Student: How does a small helical binder grip a surface that mixes exposed aromatic rings with acidic and basic side chains? My target is a DUF3888 domain-containing protein from Exiguobacterium.

Its sequence is: MKKRLLIGAVGLLVAGSMYGRSEATERYTDYIYDTYGERVDVDVSQDWKLTGYKATFKLETTPLRGTYSARTYGDGTIQDDVMPAYWVKEAETTLHDRLVTANVLSREETVRANVPEDAVRMRDVNTKKPTSIFELNPETFLGASVMLHEAWDNTNEQKQRVLDIIRLLEDDVESIHFSFDGTPNEDDDFTERYLNVSRTPQAGDPSFNSLQTIDDLNRHDRLYGFDKTTFISEYRFDGTKIERDTAD

The starting minibinder is: MKRDERKIKYYKLLAELSKKEIKKTNDIDEKYYYRRQLRIALFNLYDLGYLESFTYYDLMEEIYK

In silico complex, binder last:
């Protein structure tokens, strides 16, 4: 009896999975049509972390054209990543163009954006005429990462560059992460140095308002007590391990 | 190895270091520092294509749990 029930349960799970995949495909197709107005092919797979399925799909119509994912939550609701991905791309493009236009970033240097999923999920949006992220108070949640193709050399020119970027971005972001990488195209060892600044910092991090002049950047400021003057952290990577590098 | 592959390996190590230090410390300032570092590492792993979107979102939510 126990072995027959176990074999039957396994058989039902396999059959249920195949039957559920066809139903899941229809549910995702209907969801995407209802939400975005497109009939698309969906690529459905099992979601081991949640009970049910997940899907990948492609939207063909501008402005949301692209490849995206969806999954079913435990309460049966379907959620996708279309709007977070759209807003990240909008933010990266807008902020990069602003910095390049102001001559504080080369075109080959990058801006990346982070939009928390929960910040997005809590907002109703028009998917046919998408709301700009800059209409959603991005100063409360948008993280910017500015990746500079130069080694940190502690010069006044670099410090002024950091200050200029803060002033250009501060009204539209919650935080800025600066990354200095002098070897962006080399395959061997590299060193990453970074500075974090935010609108509402914690734990002794600098705020946007606390960094107005080069003297503010020169002032000793406690950033976790790992060295005397740390608003910039450094890690060396040799291809196998990382080490936190200490400045003299 | 390719630049992206080196970056993925670096950020994986940075994430593991950060998770270890978060569990190890009782200092609020140290927890904040390493949680921020973990967010940076996870973000870069997502940006480099190593993490799928929903995996990244789940890991970001778990930082404070």
């Amino acid at each position: 009896m126990k072995k027959r029930l176990l074999i039957g349960a396994v058989g039902l799970l396999v059959a249920g999975s195949m039957y559920g995949r066809s139903e899941a495909t229809e549910r995702y197709t209907d969801y995407i049509y209802d939400t975005y107005g497109e009939r698309v092919d969906v690529d459905v797979s099992q979601d081991w972390k949640l009970t049910g399925y997940k899907a990948t799909f492609k939207l063909e119509t501008t402005p949301l054209r692209g490849t995206y994912s969806a999954r079913t939550y435990g309460d049966g609701t379907i959620q996708d990543d279309v709007m977070p991905a759209y807003w990240v791309k909008e933010a990266e493009t807008t902020l990069h163009d602003r910095l390049v236009t102001a001559n504080v970033l080369s075109r080959e240097e990058t801006v990346r954006a982070n939009v928390p999923e929960d910040a997005v999920r809590m907002r109703d949006v028009n998917t046919k005429k998408p709301t700009s992220i800059f209409e959603l108070n991005p100063e409360t949640f948008l993280g910017a990462s500015v990746m500079l193709h130069e080694a940190w050399d502690n010069t006044n020119e670099q410090k002024q560059r950091v200050l200029d970027i803060i002033r250009l971005l501060e009204d539209d972001v919650e935080s800025i992460h600066f990354s200095f990488d002098g070897t962006p195209n080399e395959d061997d060892d590299f060193t990453e140095r970074y500075l974090n600044v935010s609108r509402t910092p914690q734990a002794g991090d600098p705020s946007f308002n606390s960094l107005q002049t080069i003297d503010d950047l020169n002032r000793h400021d406690r950033l976790y007590g790992f060295d005397k003057t740390t608003f910039i952290s450094e890690y060396r990577f040799d291809g196998t391990k990382i080490e936190r590098d200490t400045a003299d | 190895m390719k630049r992206d592959e080196r970056k993925i390996k670096y950020y994986k190590l940075l994430a593991e270091l950060s998770k270890k230090e978060i569990k190890k410390t009782n200092d609020i300032d140290e927890k904040y520092y390493y949680r921020r570092q973990l967010r940076i590492a996870l973000f870069n792993l997502y940006d480099l294509g190593y993490l799928e979107s929903f995996t990244y979102y789940d890991l970001m939510e778990e930082i404070y749990k």

Tutor: It has to cover nonpolar surface while offering partners to the polar groups it shields from water. Every structure and change in binding we discuss is a prediction rather than a measurement. Mutations are always in the binder, and the residues they touch are the target's. Each step is compared with the current lead, initially the starting design.

Student: What does Y32M+E52S+E61K do? Y32 lies against target Q202 and A203 and hydrogen-bonds to D205, while E52 and E61 form salt bridges with target K54 and R121.

Tutor: Predicted binding is reduced. M32 only grazes its neighbours, S52 has no stable partner, and K61 rests on target E117 but faces the positive R121. Lost polar pairing probably contributes, though the mutations cannot be judged separately.

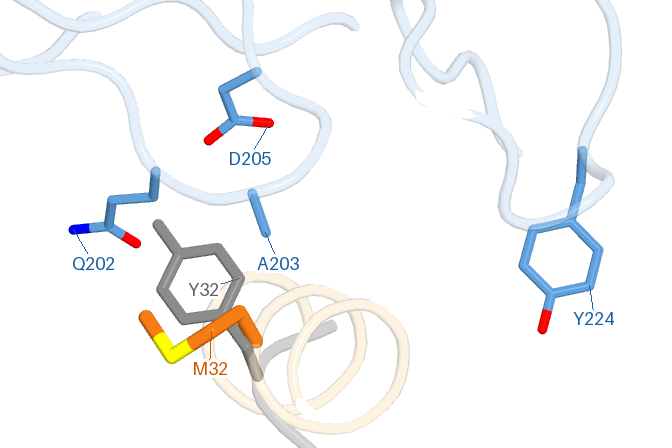
Y32M near target Q202, A203 and D205, with the old side chain gray, the new one orange and target residues blue. Dashes in these pictures mark polar contacts in a single prediction; the description keeps to bonds found in a majority of the models.

Student: And R3D+Y32A+Y57R? R3, in helix 1, pairs with target D181 and bonds to the nearby loop backbone. Y32 has the contacts just described, and Y57 touches target E117.

Tutor: The predicted effect is negative. D3 loses hold of the loop, and A32 and R57 scarcely reach the target. Aspartate seems a poor match for an acidic loop, but each mutation gives something up.

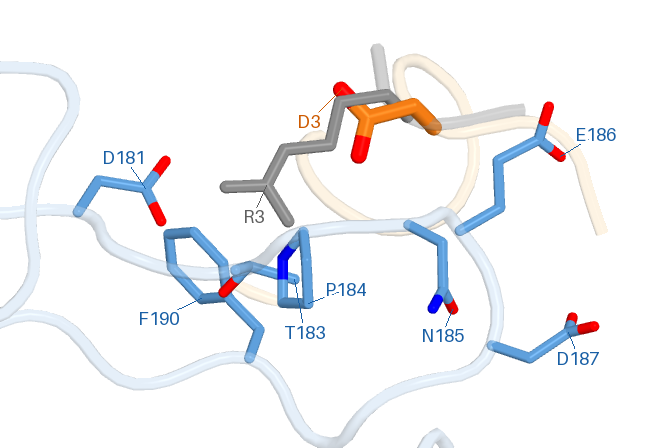
R3D beside target D181, T183, P184 and E186.

Student: What about R6L? R6 bonds to the backbone of target D187 and D188, pairs with D189 and touches F237.

Tutor: Predicted binding is improved, and this becomes the current lead. L6 sits against target D188, D189, F190 and F237, while binder K7 gains a salt bridge to D181. A smaller, uncharged side chain may suit this partly aromatic spot, despite the lost polar bonds.

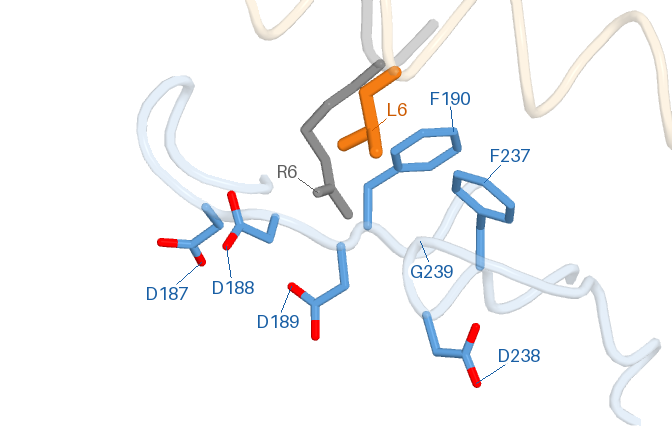
R6L among target D188, D189, F190 and F237.

Student: How does L14F+I40R+F54H fare? L14 touches target Y235 and I242, I40 touches H177, and F54, in helix 3, covers S69 to R71 and Q79 to D81.

Tutor: It reduces predicted binding. F14 keeps the same neighbours and R40 gains a salt bridge to target E192, but H54 retains only R71. The lost phenylalanine packing may outweigh the new charge pair.

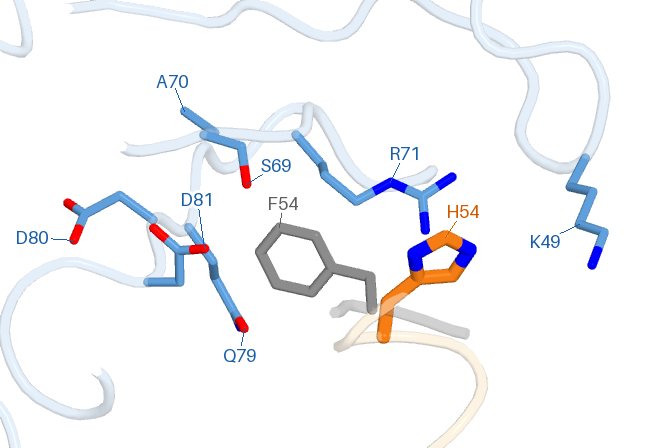
F54H near target S69, R71, Q79 and D81.

Student: Take Y10F. Y10 nestles among target F190, Y235, F237 and I242, and hydrogen-bonds to Y194.

Tutor: Predicted binding is essentially unchanged, so the current lead keeps tyrosine. F10 packs against the same residues, suggesting that the hydroxyl adds little here.

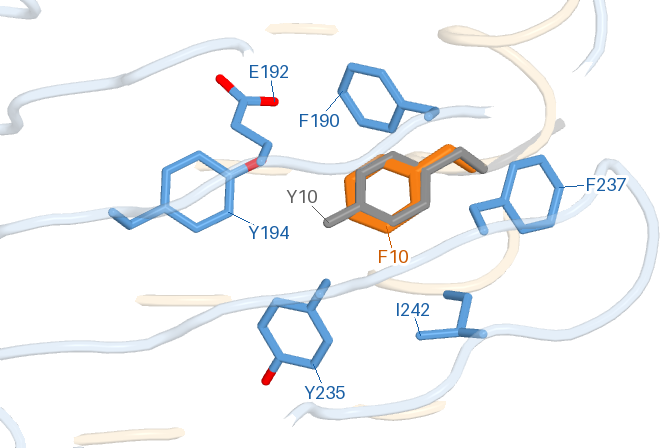
Y10F among target F190, Y194, Y235, F237 and I242.

Student: What happens with L6A, given L6's contacts with target D188, D189, F190 and F237?

Tutor: The predicted effect is neutral, and L6 stays. A6 touches only D188, so the earlier gain may owe more to removing arginine than to leucine's packing.

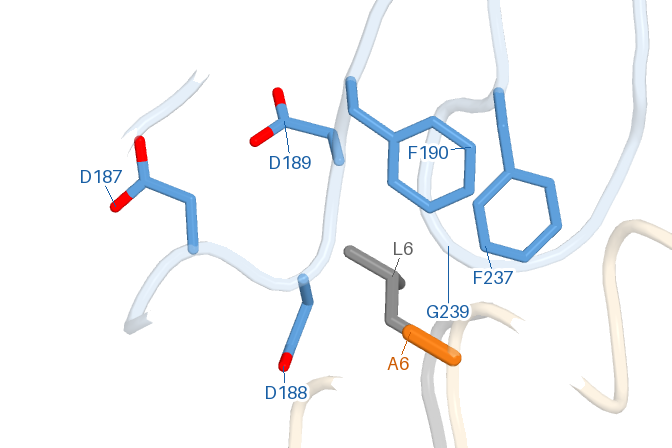
L6A beside target D188, F190 and F237.

Student: Consider Y10F+I40S+F43Y. Y10 sits in its aromatic patch, while in helix 2, I40 touches target H177 and F43 touches R112.

Tutor: This step improves predicted binding, and all three join R6L in the current lead. The binder shifts, with F10 still in the patch and S40 making only glancing contact. Y43 lies against target V88 and R112 to N114, hydrogen-bonding to E92 and the A113 backbone. Its hydroxyl is a plausible contributor, but no variant isolates it.

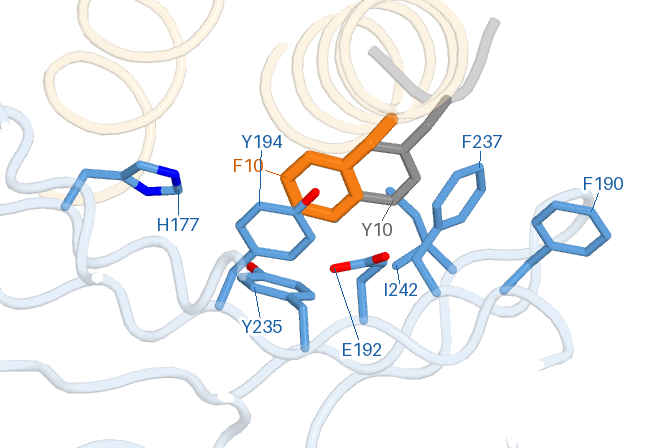
Y10F near target Y194, Y235, F237 and I242.

Student: What of Q37M? Q37, in helix 2, touches target N196 and hydrogen-bonds to Y235.

Tutor: Predicted binding is sharply reduced. M37 meets target Y194 and Y235 without that bond, and binder Y33 loses its bond to N196. The amide probably supports a polar network that methionine cannot.

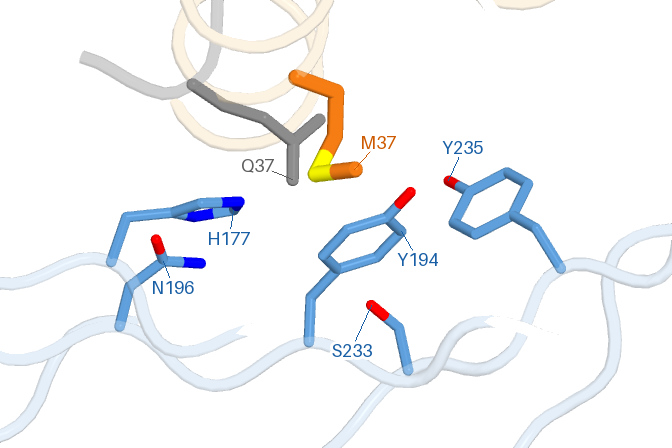
Q37M beside target Y194, N196 and Y235.

Student: And R3E+F54D+E61K? R3 now engages target D181 and E192, F54 covers the patch around R71, and E61 pairs with R121.

Tutor: The predicted effect is strongly negative. E3 has no lasting contact, D54 touches only R71, and K61 rests on target V120. Reversing paired charges and removing a well-packed ring could each be costly.

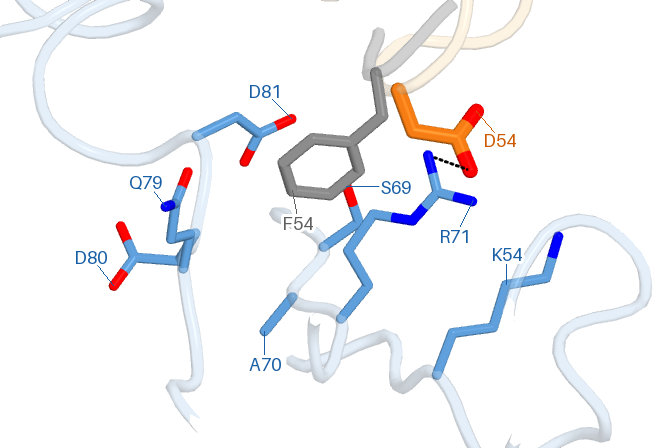
F54D near target S69, R71, Q79 and D80.

Student: What does L17E do? L17, in helix 1, only brushes target Y235, I242 and R244.

Tutor: It greatly reduces predicted binding. E17 presses against Y235 and I242 without a salt bridge to R244, and binder L14 loses contact with I242. The likely penalty is an unpaired charge on nonpolar surface, even at a position that looked peripheral.

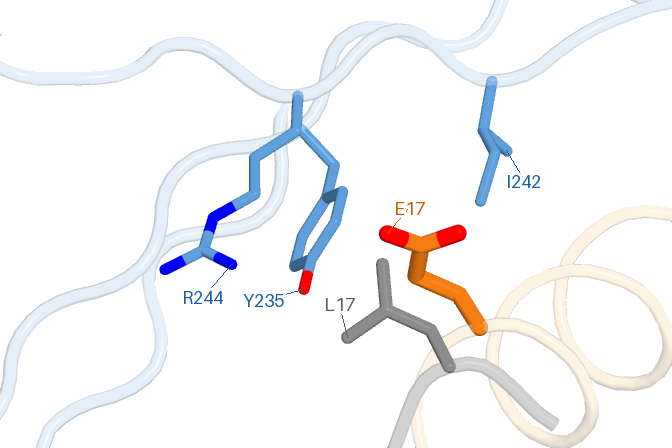
L17E beside target Y235, I242 and R244.

Student: How about D27N? D27, in a binder loop, forms a salt bridge with target K228.

Tutor: Predicted binding is about the same, and D27 is retained. N27 has no regular partner. The bridge may be worth little because water competes well for charges on loops.

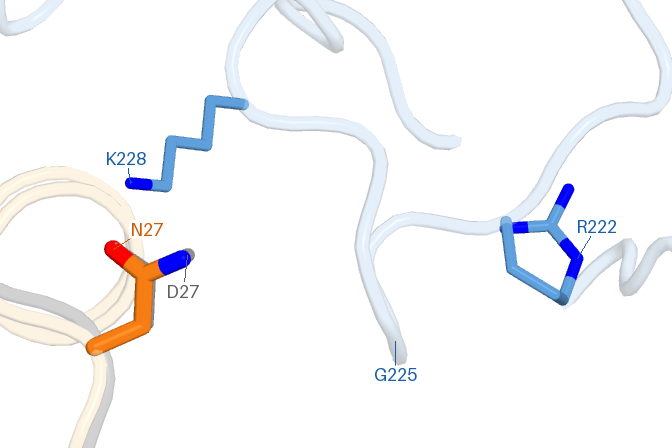
D27N near target R222, G225 and K228.

Student: Take L6F+D58S+E61Q. L6 now touches target F190, while D58 and E61, in helix 3, pair with R71 and R121.

Tutor: There is a large reduction in predicted binding. The binder moves, and F6 spreads across target D187 to F190 and F237 to G239, but both helix 3 salt bridges vanish. Either their loss or the bulkier ring could be responsible, so wider contact is no guarantee of improvement.

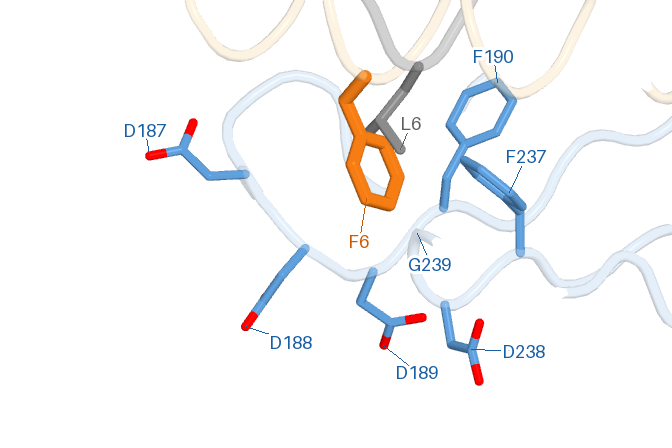
L6F among target D187 to F190 and F237 to G239.

Student: What follows from Y11E+R36H+K65E? Y11 hydrogen-bonds to target H177, R36 pairs with E174, and K65 has no stable partner.

Tutor: Predicted binding is much reduced. In a shifted pose, E11 lies near the negative target E192, H36 bonds to N196 in place of the E174 pairing, and E65 remains free. Repulsion and the lost salt bridge are both reasonable suspects.

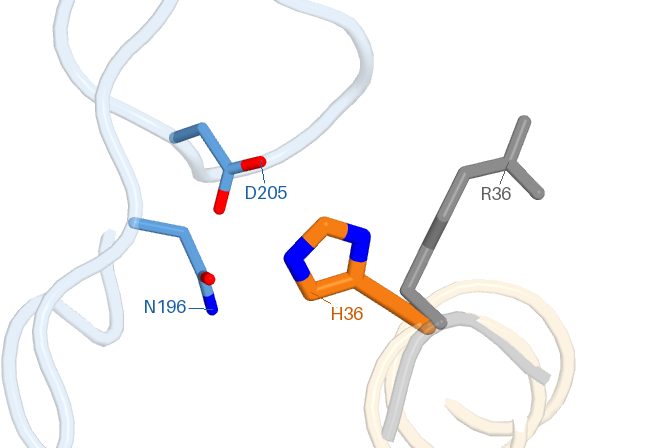
R36H near target N196 and D205, with the old binder laid onto the new pose.

Student: And F10R+R36I+Y43F? F10 occupies the patch around target Y235, R36 pairs with E174, and Y43 bonds to E92 and A113.

Tutor: The predicted effect is heavily negative. The binder repositions, with R10 touching target F190 and F237 and reaching the E186 backbone. I36 meets target Y194 and N196, while F43 meets R112 and M147 without tyrosine's hydrogen bonds. Aromatic packing and polar pairing suffer together, so no single cause stands out.

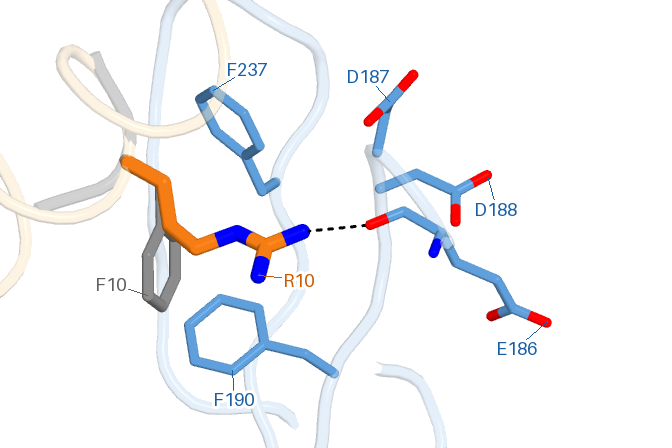
R10 from F10R near target E186, F190 and F237, with the old binder overlaid on the new pose.

Student: What about N44H? N44, in helix 2, hydrogen-bonds to target S145.

Tutor: Predicted binding is greatly reduced. H44 trades that bond for contact with target M147, and binder Y33 loses its bond to N196. The ring probably cannot reproduce the smaller amide's geometry.

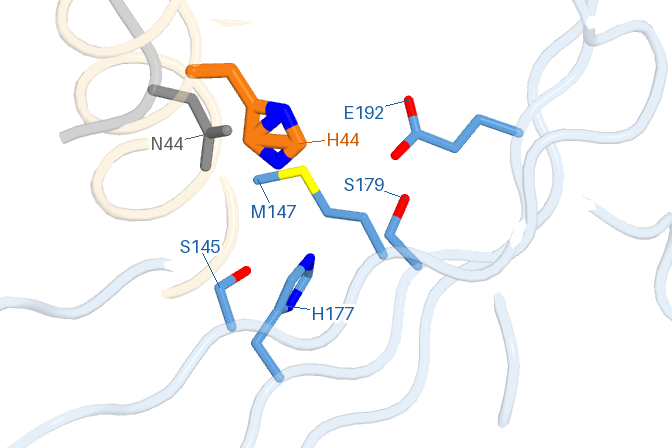
N44H beside target S145, M147 and H177.

Student: How does S53T fare? S53, at the start of helix 3, hydrogen-bonds to target D81.

Tutor: It has a large negative predicted effect. T53 keeps the bond and packs against D81, yet the pose changes. The added methyl may be awkward to accommodate, but the contacts do not explain so large a loss.

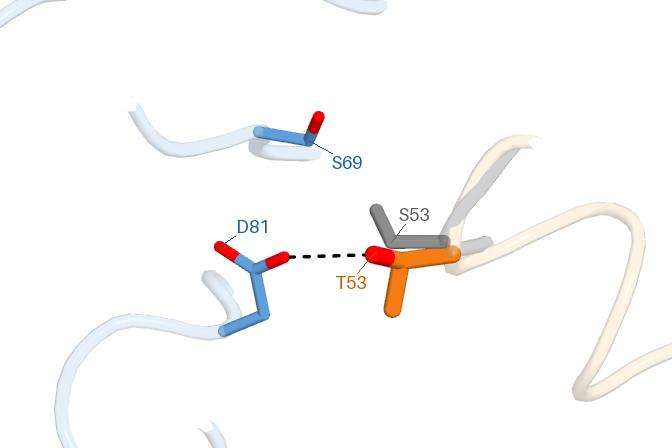
S53T beside target S69 and D81.

Student: Consider F10Y+Y33H+E61K. F10 sits in the aromatic patch, Y33 bonds to target N196 and S233 and touches S198 and F231, and E61 pairs with R121.

Tutor: Predicted binding is steeply reduced. Y10 bonds to target E192, H33 touches only Y194, and K61 pairs with E117 but approaches the positive R71. Since tyrosine and phenylalanine were comparable earlier at position 10, the other mutations seem likelier causes.

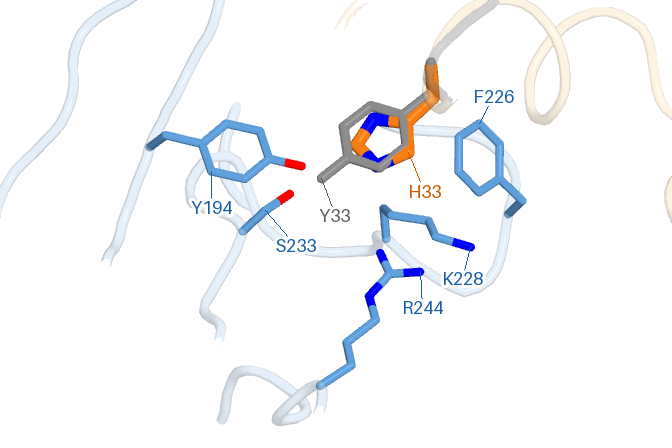
Y33H near target Y194, S233 and R244, with the old binder laid onto the new pose.

Student: What does R39M do? R39, in helix 2, hydrogen-bonds to target N114 and forms salt bridges with E117 and E174.

Tutor: The predicted effect is strongly negative. M39 finds no steady partner and the binder shifts. This acidic spot apparently needs arginine's charge and hydrogen bonding, which a long nonpolar chain cannot supply.

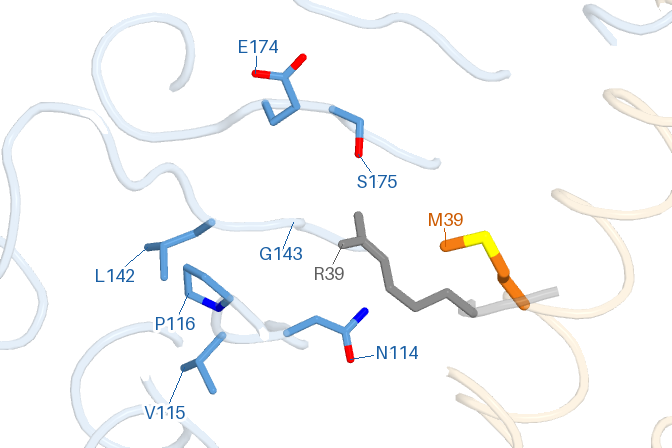
R39M near target N114, P116 and E174.

Student: Which design comes out best overall?

Tutor: It is R6L+Y10F+I40S+F43Y, with predicted binding greatly improved over the start and a confidently modelled interface.

Its sequence is: MKRDELKIKFYKLLAELSKKEIKKTNDIDEKYYYRRQLRSALYNLYDLGYLESFTYYDLMEEIYK

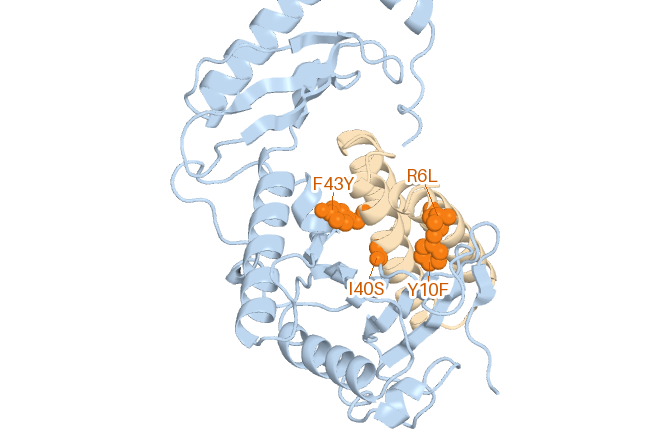
The whole final complex, with the target pale blue, the binder pale orange and side chains that differ from the start as orange spheres.

Student: So what does this target want from a binder?

Tutor: On helix 1, the predictions favor a nonpolar face, with F10, L13 and L14 against the patch of target Y235, F237 and I242. Leucine or alanine does better than arginine at binder position 6.

On helix 2, they favor closely matched polar groups. Single mutations support the amides of Q37 and N44, facing target Y235 and S145, and R39 between E117 and E174. Combined steps suggest, less directly, keeping binder Y33, R36 and Y43, along with R3 by the acidic loop.

On helix 3, they favor serine at 53 and, again from combined steps, phenylalanine at 54 and acids at 58 and 61, facing target R71 and R121. They argue against glutamate at 17, extra bulk at 44 or 53, reversing paired charges, and trading the polar contacts of 37 or 39 for methionine.